The target is the bacterial ABC transporter ATP-binding protein YtrE.

Target sequence: MFNLIPVLNAFENVEMPLLLTRLSKAQRRKHVETALELVGLADRMKHYPRQLSGGQEQRVAIARALVNDPSILLCDEPTGDLDRESANEIMGLIQRLSNEQNKTVLMVTHDPVAAKCADSVLHLEKGVLIEAVSPPEA

Starting minibinder sequence: MYVGMFPPKNPEAAFKVFEAYMLERIRNAKGPRDLRRNIATLAALRRWFEPLLRRWRRRMRRAHQ

The predicted pose of the binder on its target:
Amino acid sequence: MFNLIPVLNAFENVEMPLLLTRLSKAQRRKHVETALELVGLADRMKHYPRQLSGGQEQRVAIARALVNDPSILLCDEPTGDLDRESANEIMGLIQRLSNEQNKTVLMVTHDPVAAKCADSVLHLEKGVLIEAVSPPEA
Amino acid sequence: MYVGMFPPKNPEAAFKVFEAYMLERIRNAKGPRDLRRNIATLAALRRWFEPLLRRWRRRMRRAHQ
Repeated sequence: MFNLIPVLNAFENVEMPLLLTRLSKAQRRKHVETALELVGLADRMKHYPRQLSGGQEQRVAIARALVNDPSILLCDEPTGDLDRESANEIMGLIQRLSNEQNKTVLMVTHDPVAAKCADSVLHLEKGVLIEAVSPPEA
Repeated sequence: MYVGMFPPKNPEAAFKVFEAYMLERIRNAKGPRDLRRNIATLAALRRWFEPLLRRWRRRMRRAHQ
């Protein structure tokens, strides 16, 4: 789920993790703007969750997860509430973040189409291993 | 359920994040069946990561030679 705070706009939602740091207001603004730009929402910073599509809400949630520049990104059901087209766009974003931003992304999902986008996949049903696919050695 | 990875730059760090995620699910299990399922999942994931970690460590040693 997105878990955005409804009374906060996109900028404020993305800024939340930085409020626990020693960053100045100007530094926080720079990080938030960069994160929103990475997810393609630089022009929606003042929009509230109710003014955003489900796919846009998910992009805000991803920007919030990125804003403190983690090397590891864990996505729990990143496409669970999205139609197929929006889900494909989110998976494309995740792949670009991994390739272009040097992030390792770990995803948990029940969507087999989303799973096929990953470089390696573990398929489990009720805790039982059904299939494991490792990436080819590069 | 599927667990996917997008090219691991540091599989040790990725494993630690995922292990913590699974341990939290175990802590919050809703009953004996859910608990057993999550424990089995963690065990499967530890086995899945083992060869990745071994290959990564070997590769890192070659990069330092």

All structures and binding outcomes described here come from computation rather than measurement.

The first variant applies p.Tyr2His and p.Pro8Val to the starting binder and is predicted to weaken binding. Tyr2, in the binder's strand, lies against target His110, Pro112, Ala115, Val121 and His123, while loop residue Pro8 only grazes target Thr104. The variant cannot be placed reliably on the target, so neither edit can be singled out.

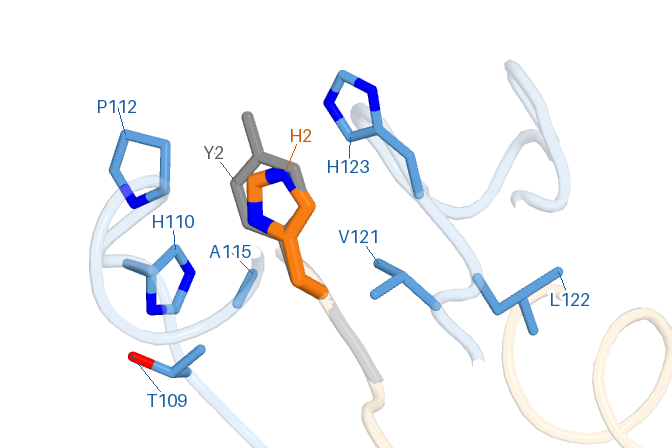
The p.Tyr2His edit beside target His110, Pro112 and His123, with the old side chain gray, the new one orange and target residues blue. Dashes in these pictures mark polar contacts in a single prediction; the description keeps to bonds found in a majority of the models.

Combining p.Met1Tyr, p.Met5Tyr and p.Arg37His is predicted to impair binding. In the starting design, the two strand methionines touch target Val108 and Leu106 respectively, and Arg37 in the second helix meets target Lys126. The new arrangement is too uncertain to interpret, and the start remains the incumbent.

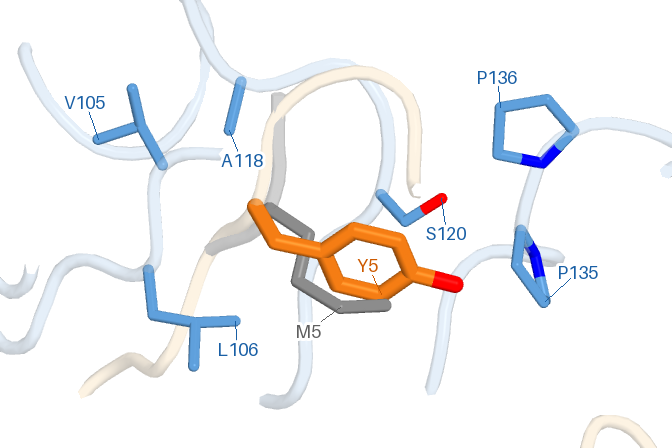
The p.Met5Tyr edit near target Val105, Leu106 and Ser120.

With p.Pro7Asn and p.Arg37Asn, the binder is far more likely to bind, by the model. Pro7 only brushes the target, whereas Asn7 hydrogen-bonds to target Asn102 and the backbones of Ser98 and Lys103, and uses its own backbone to bond with Thr104 and Asp119. Asn37 simply keeps the contact with target Lys126, so the polar network in the loop is the likelier cause. Both edits carry forward.

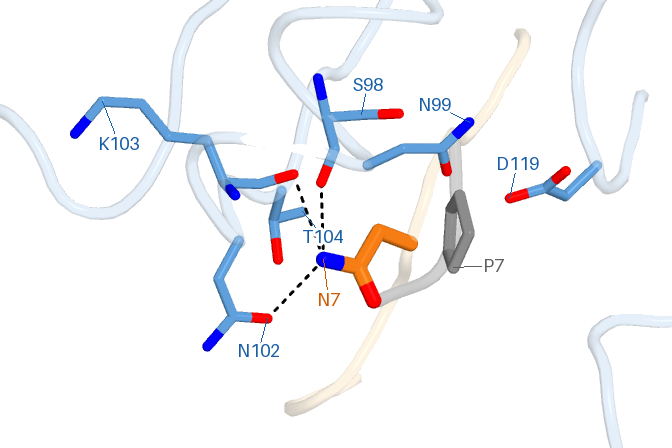
The p.Pro7Asn edit among target Ser98, Asn102, Lys103, Thr104 and Asp119.

Adding p.Met5Tyr, p.Phe6Leu and p.Ala40Thr is predicted to weaken binding greatly. The binder's Phe6 occupies a largely hydrophobic pocket, and the smaller leucine no longer reaches target Met91, Ile94, Met107 or Cys117. That underfilling plausibly outweighs the new contacts of Tyr5 with target Thr104 and Pro135. Thr40 rests on target Gly127, as alanine does.

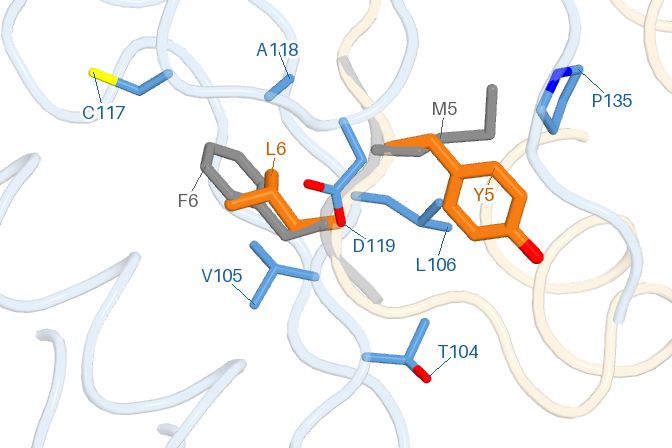
The p.Phe6Leu and p.Met5Tyr edits with target Val105, Leu106, Cys117 and Pro135.

A variant bearing p.Tyr2Val and p.Asn7Ser is much less likely to bind, by the model. Valine keeps the backbone bond to target Thr109 but loses packing from Thr109 through Pro112. Serine bonds to target Ser98 yet gives up Asn102 and Lys103, perhaps because it is shorter than asparagine. The two losses are not separated here.

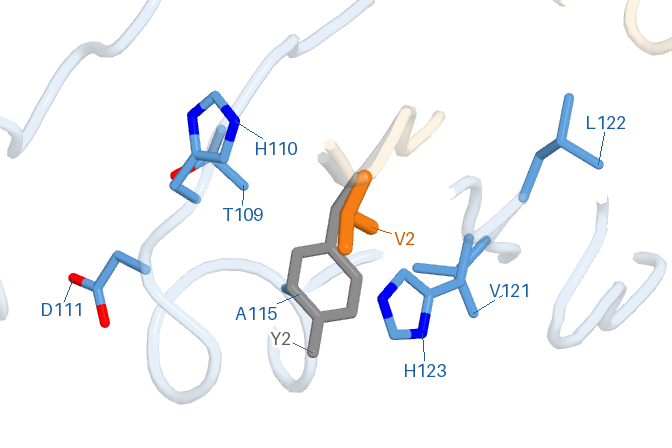
The p.Tyr2Val edit beside target Thr109, Ala115, Val121 and His123.

The pair p.Tyr2Phe and p.Trp48Ser is predicted to impair binding. Phenylalanine preserves all of the tyrosine's contacts, which directs suspicion to the binder's second helix. There Ser48 still touches target Leu122, but offers it much less nonpolar surface than tryptophan.

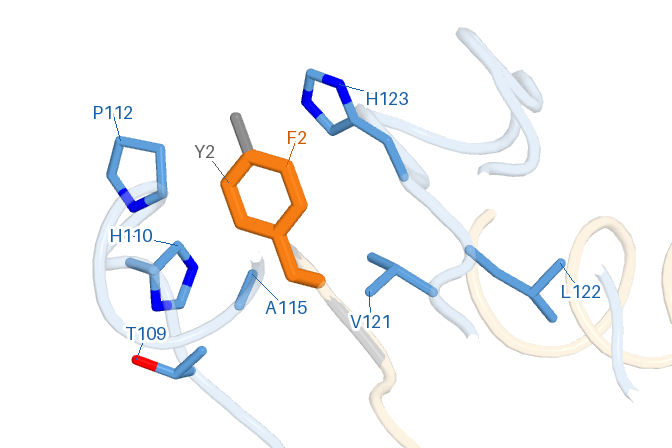
The p.Tyr2Phe edit with target His110, Pro112, Val121 and His123.

Together, p.Phe6Trp and p.Pro8Ile are predicted to strengthen binding. Trp6 retains the packing on target Met91, Ile94, Val105 and Met107, and adds hydrogen bonds to Gln95 and the Cys117 backbone. A larger ring with a hydrogen-bond donor appears to suit this pocket, while Ile8, like proline, scarcely reaches target Thr104. This variant becomes the incumbent.

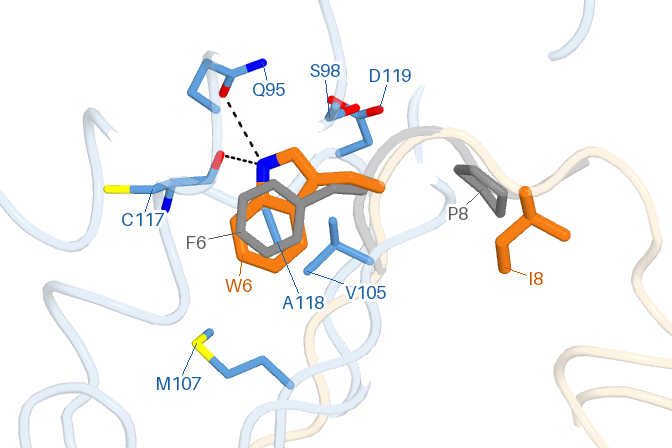
The p.Phe6Trp and p.Pro8Ile edits with target Gln95, Val105, Met107 and Cys117.

Introducing p.Val3Glu and p.Ala44Val is predicted to impair binding severely. In the incumbent, Val3 pairs its backbone with target Leu122, and Ala44 skims target Leu124 and Gly127. A charge or extra bulk may fit poorly near these leucines, but without a dependable structure for the variant this is conjecture.

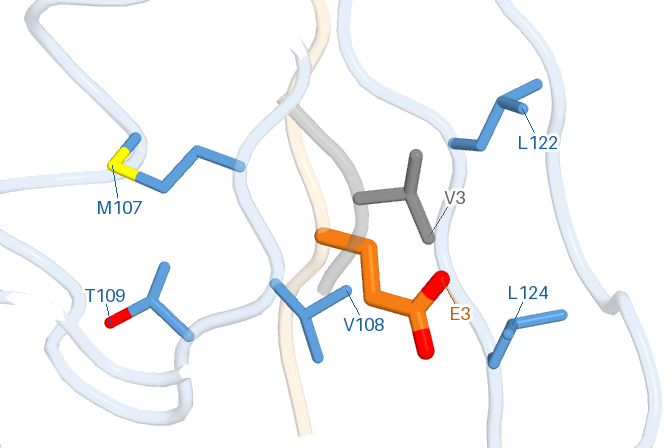
The p.Val3Glu edit near target Val108, Leu122 and Leu124.

The edits p.Asn37Asp, p.Leu45Val and p.Leu53Ile, all in the second helix, make the design more likely to bind, by the model. Leu45 touches target Leu124, whereas Val45 meets both Leu122 and Leu124, and binder Thr41 also settles onto Leu124. Asp37 stays against target Lys126, where its negative charge may help, and Ile53 has no lasting target contact. Their separate shares are unknown, and all three enter the incumbent.

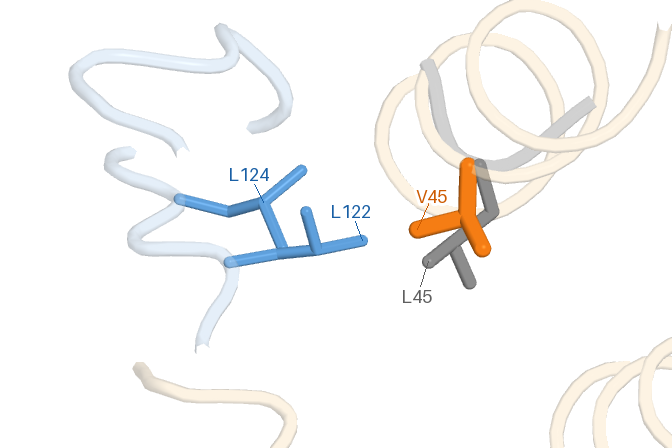
The p.Leu45Val edit beside target Leu122 and Leu124.

With p.Tyr2Phe and p.Val3Leu, predicted binding is essentially unchanged, and the incumbent stays. Phe2 again reproduces the tyrosine's contacts, and Leu3 adds packing on target Leu122 while keeping the backbone bond. The hydroxyl seems dispensable, which strengthens the earlier case against p.Trp48Ser.

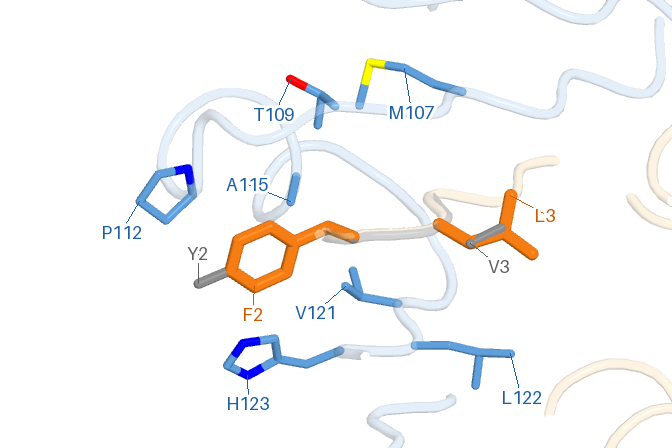
The p.Tyr2Phe and p.Val3Leu edits with target Pro112, Val121, Leu122 and His123.

The combination of p.Met1Asn, p.Met5Asp and p.Phe18Leu is predicted to weaken binding sharply. Asn1 trades packing on target Val108 for a hydrogen bond to His110, and Asp5 bonds to target Ser120 but leaves Leu106 and Leu122. Leu18, in the first helix, gains firmer contact with target Leu106, yet binder Thr41 and Val45 lose their packing. The new polar bonds seem a poor exchange for hydrophobic contact.

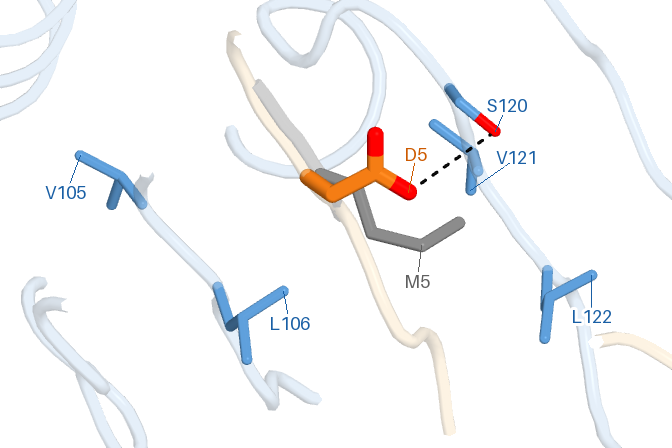
The p.Met5Asp edit among target Leu106, Ser120 and Leu122.

A strand carrying p.Tyr2His, p.Val3Tyr and p.Gly4Tyr leaves the design less likely to bind, by the model. Tyr3 gains target Val108 and Leu124, and Tyr4 extends toward Pro112 and Ala115, while His2 covers less of that region than Tyr2. Binder Trp6 also loses its bond to target Gln95. The added bulk may unsettle the strand despite the extra contacts.

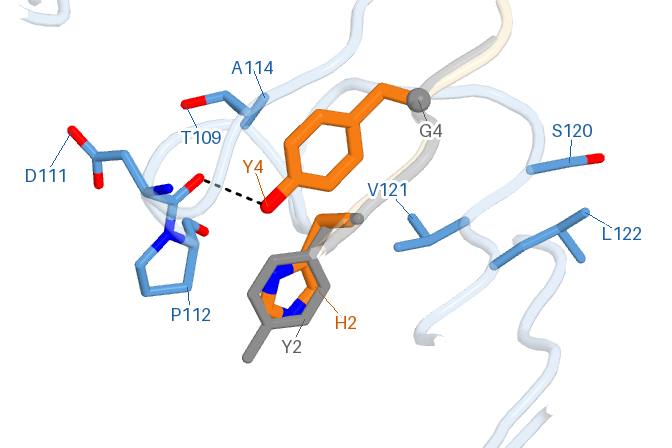
The p.Tyr2His and p.Gly4Tyr edits with target Thr109, Asp111, Pro112 and Val121.

Making p.Gly4Ala and p.Asp37Glu leaves predicted binding about level. The new methyl group touches target Met107 and Ala115, and Glu37 keeps an acidic group by target Lys126. Both appear to be accommodated, but neither is retained.

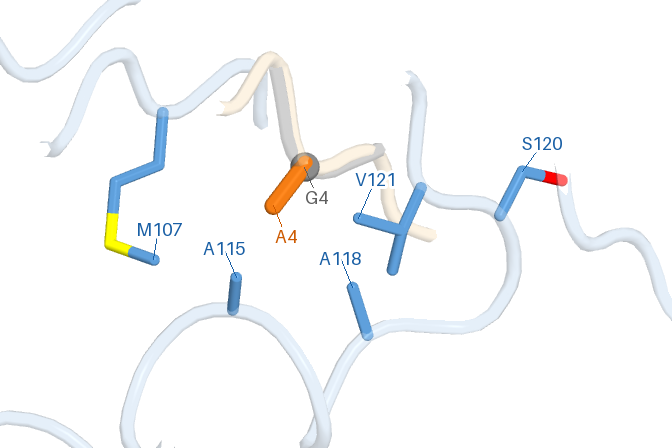
The p.Gly4Ala edit beside target Met107 and Ala115.

The variant with p.Tyr2Lys and p.Ala13Asp is about as likely to bind as the incumbent, by the model. Lys2 loses packing from target Thr109 through Asp111 but keeps the backbone bond and the remaining contacts, suggesting that a ring is not essential here. In the first helix, Asp13 is as marginal to target Ile72 as alanine.

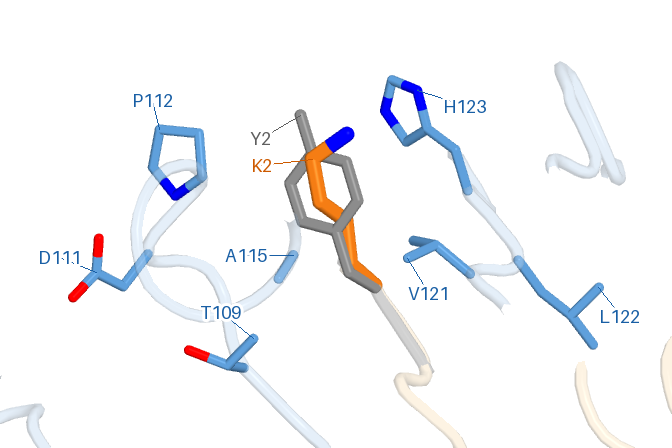
The p.Tyr2Lys edit with target Pro112, Ala115, Val121 and His123.

Applying p.Pro32Glu, p.Arg33Glu and p.Ala44Ser makes little difference to predicted binding. Binder position 32 still lacks a stable partner, and Glu33 only grazes target Lys126. Ser44 gains a hydrogen bond to the backbone of target Gly127, with no evident net benefit.

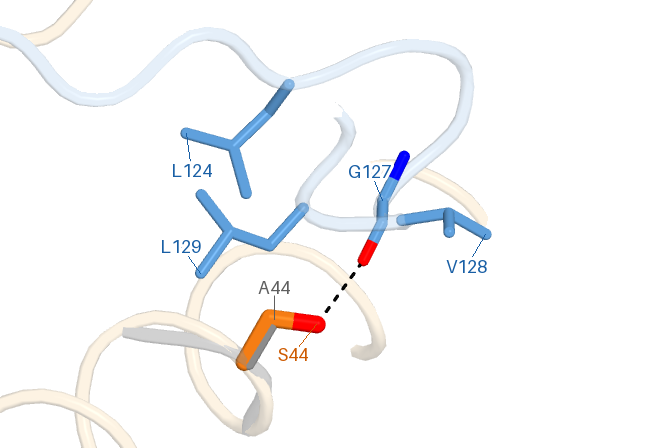
The p.Ala44Ser edit near target Leu124, Gly127 and Leu129.

The edits p.Tyr2Glu and p.Pro32Glu are predicted to leave binding much the same. Glu2 packs less widely than tyrosine but keeps the backbone bond to target Thr109 and adds a hydrogen bond to His123, which may compensate. Glu32 again has no regular target contact.

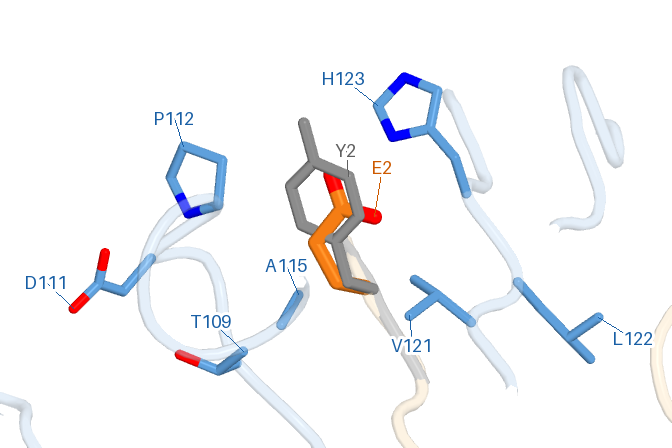
The p.Tyr2Glu edit beside target Thr109, Ala115 and His123.

The best design overall carries p.Phe6Trp, p.Pro7Asn, p.Pro8Ile, p.Arg37Asp, p.Leu45Val and p.Leu53Ile relative to the start. It is far more likely to bind, by the model, and its interface is predicted with confidence.

Final sequence: MYVGMWNIKNPEAAFKVFEAYMLERIRNAKGPRDLRDNIATLAAVRRWFEPLIRRWRRRMRRAHQ

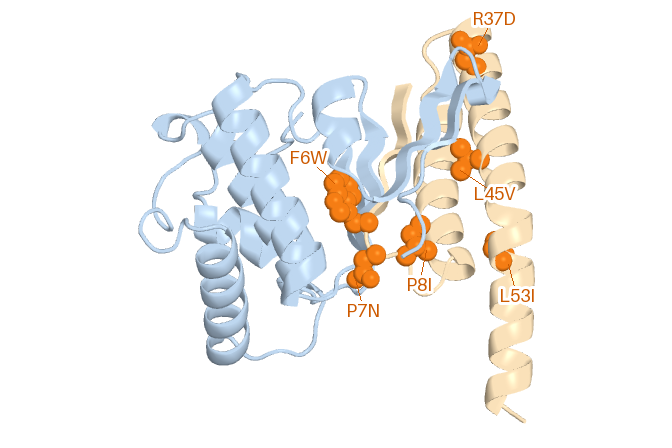
The final complex, with the target pale blue, the binder pale orange and side chains that differ from the start as orange spheres.

For YtrE, the predictions favor a binder whose first six residues form a strand bonded through its backbone to target Val105 to Thr109 on one side and Asp119 to Leu124 on the other. They favor a large aromatic at binder position 6, preferably tryptophan, followed by asparagine to engage the target loop at Asn102 and Lys103. The best design keeps methionine at positions 1 and 5, and either valine or leucine serves at 3, with glycine or alanine at 4. In that setting, position 2 accepts phenylalanine, lysine or glutamate as well as tyrosine.

In the helices, the favored arrangement places binder Val45 and Trp48 on target Leu122, Thr41 and Val45 on Leu124, and an acidic residue 37 beside Lys126. Binder Val17 and Tyr21 cover target Leu74 and its neighbors, although no variant tests them. The predictions argue against shrinking binder residues 6, 7 or 48, placing an acid at 3 or 5, and crowding the strand with extra tyrosines. Because every variant combines edits, each of these preferences is an inference.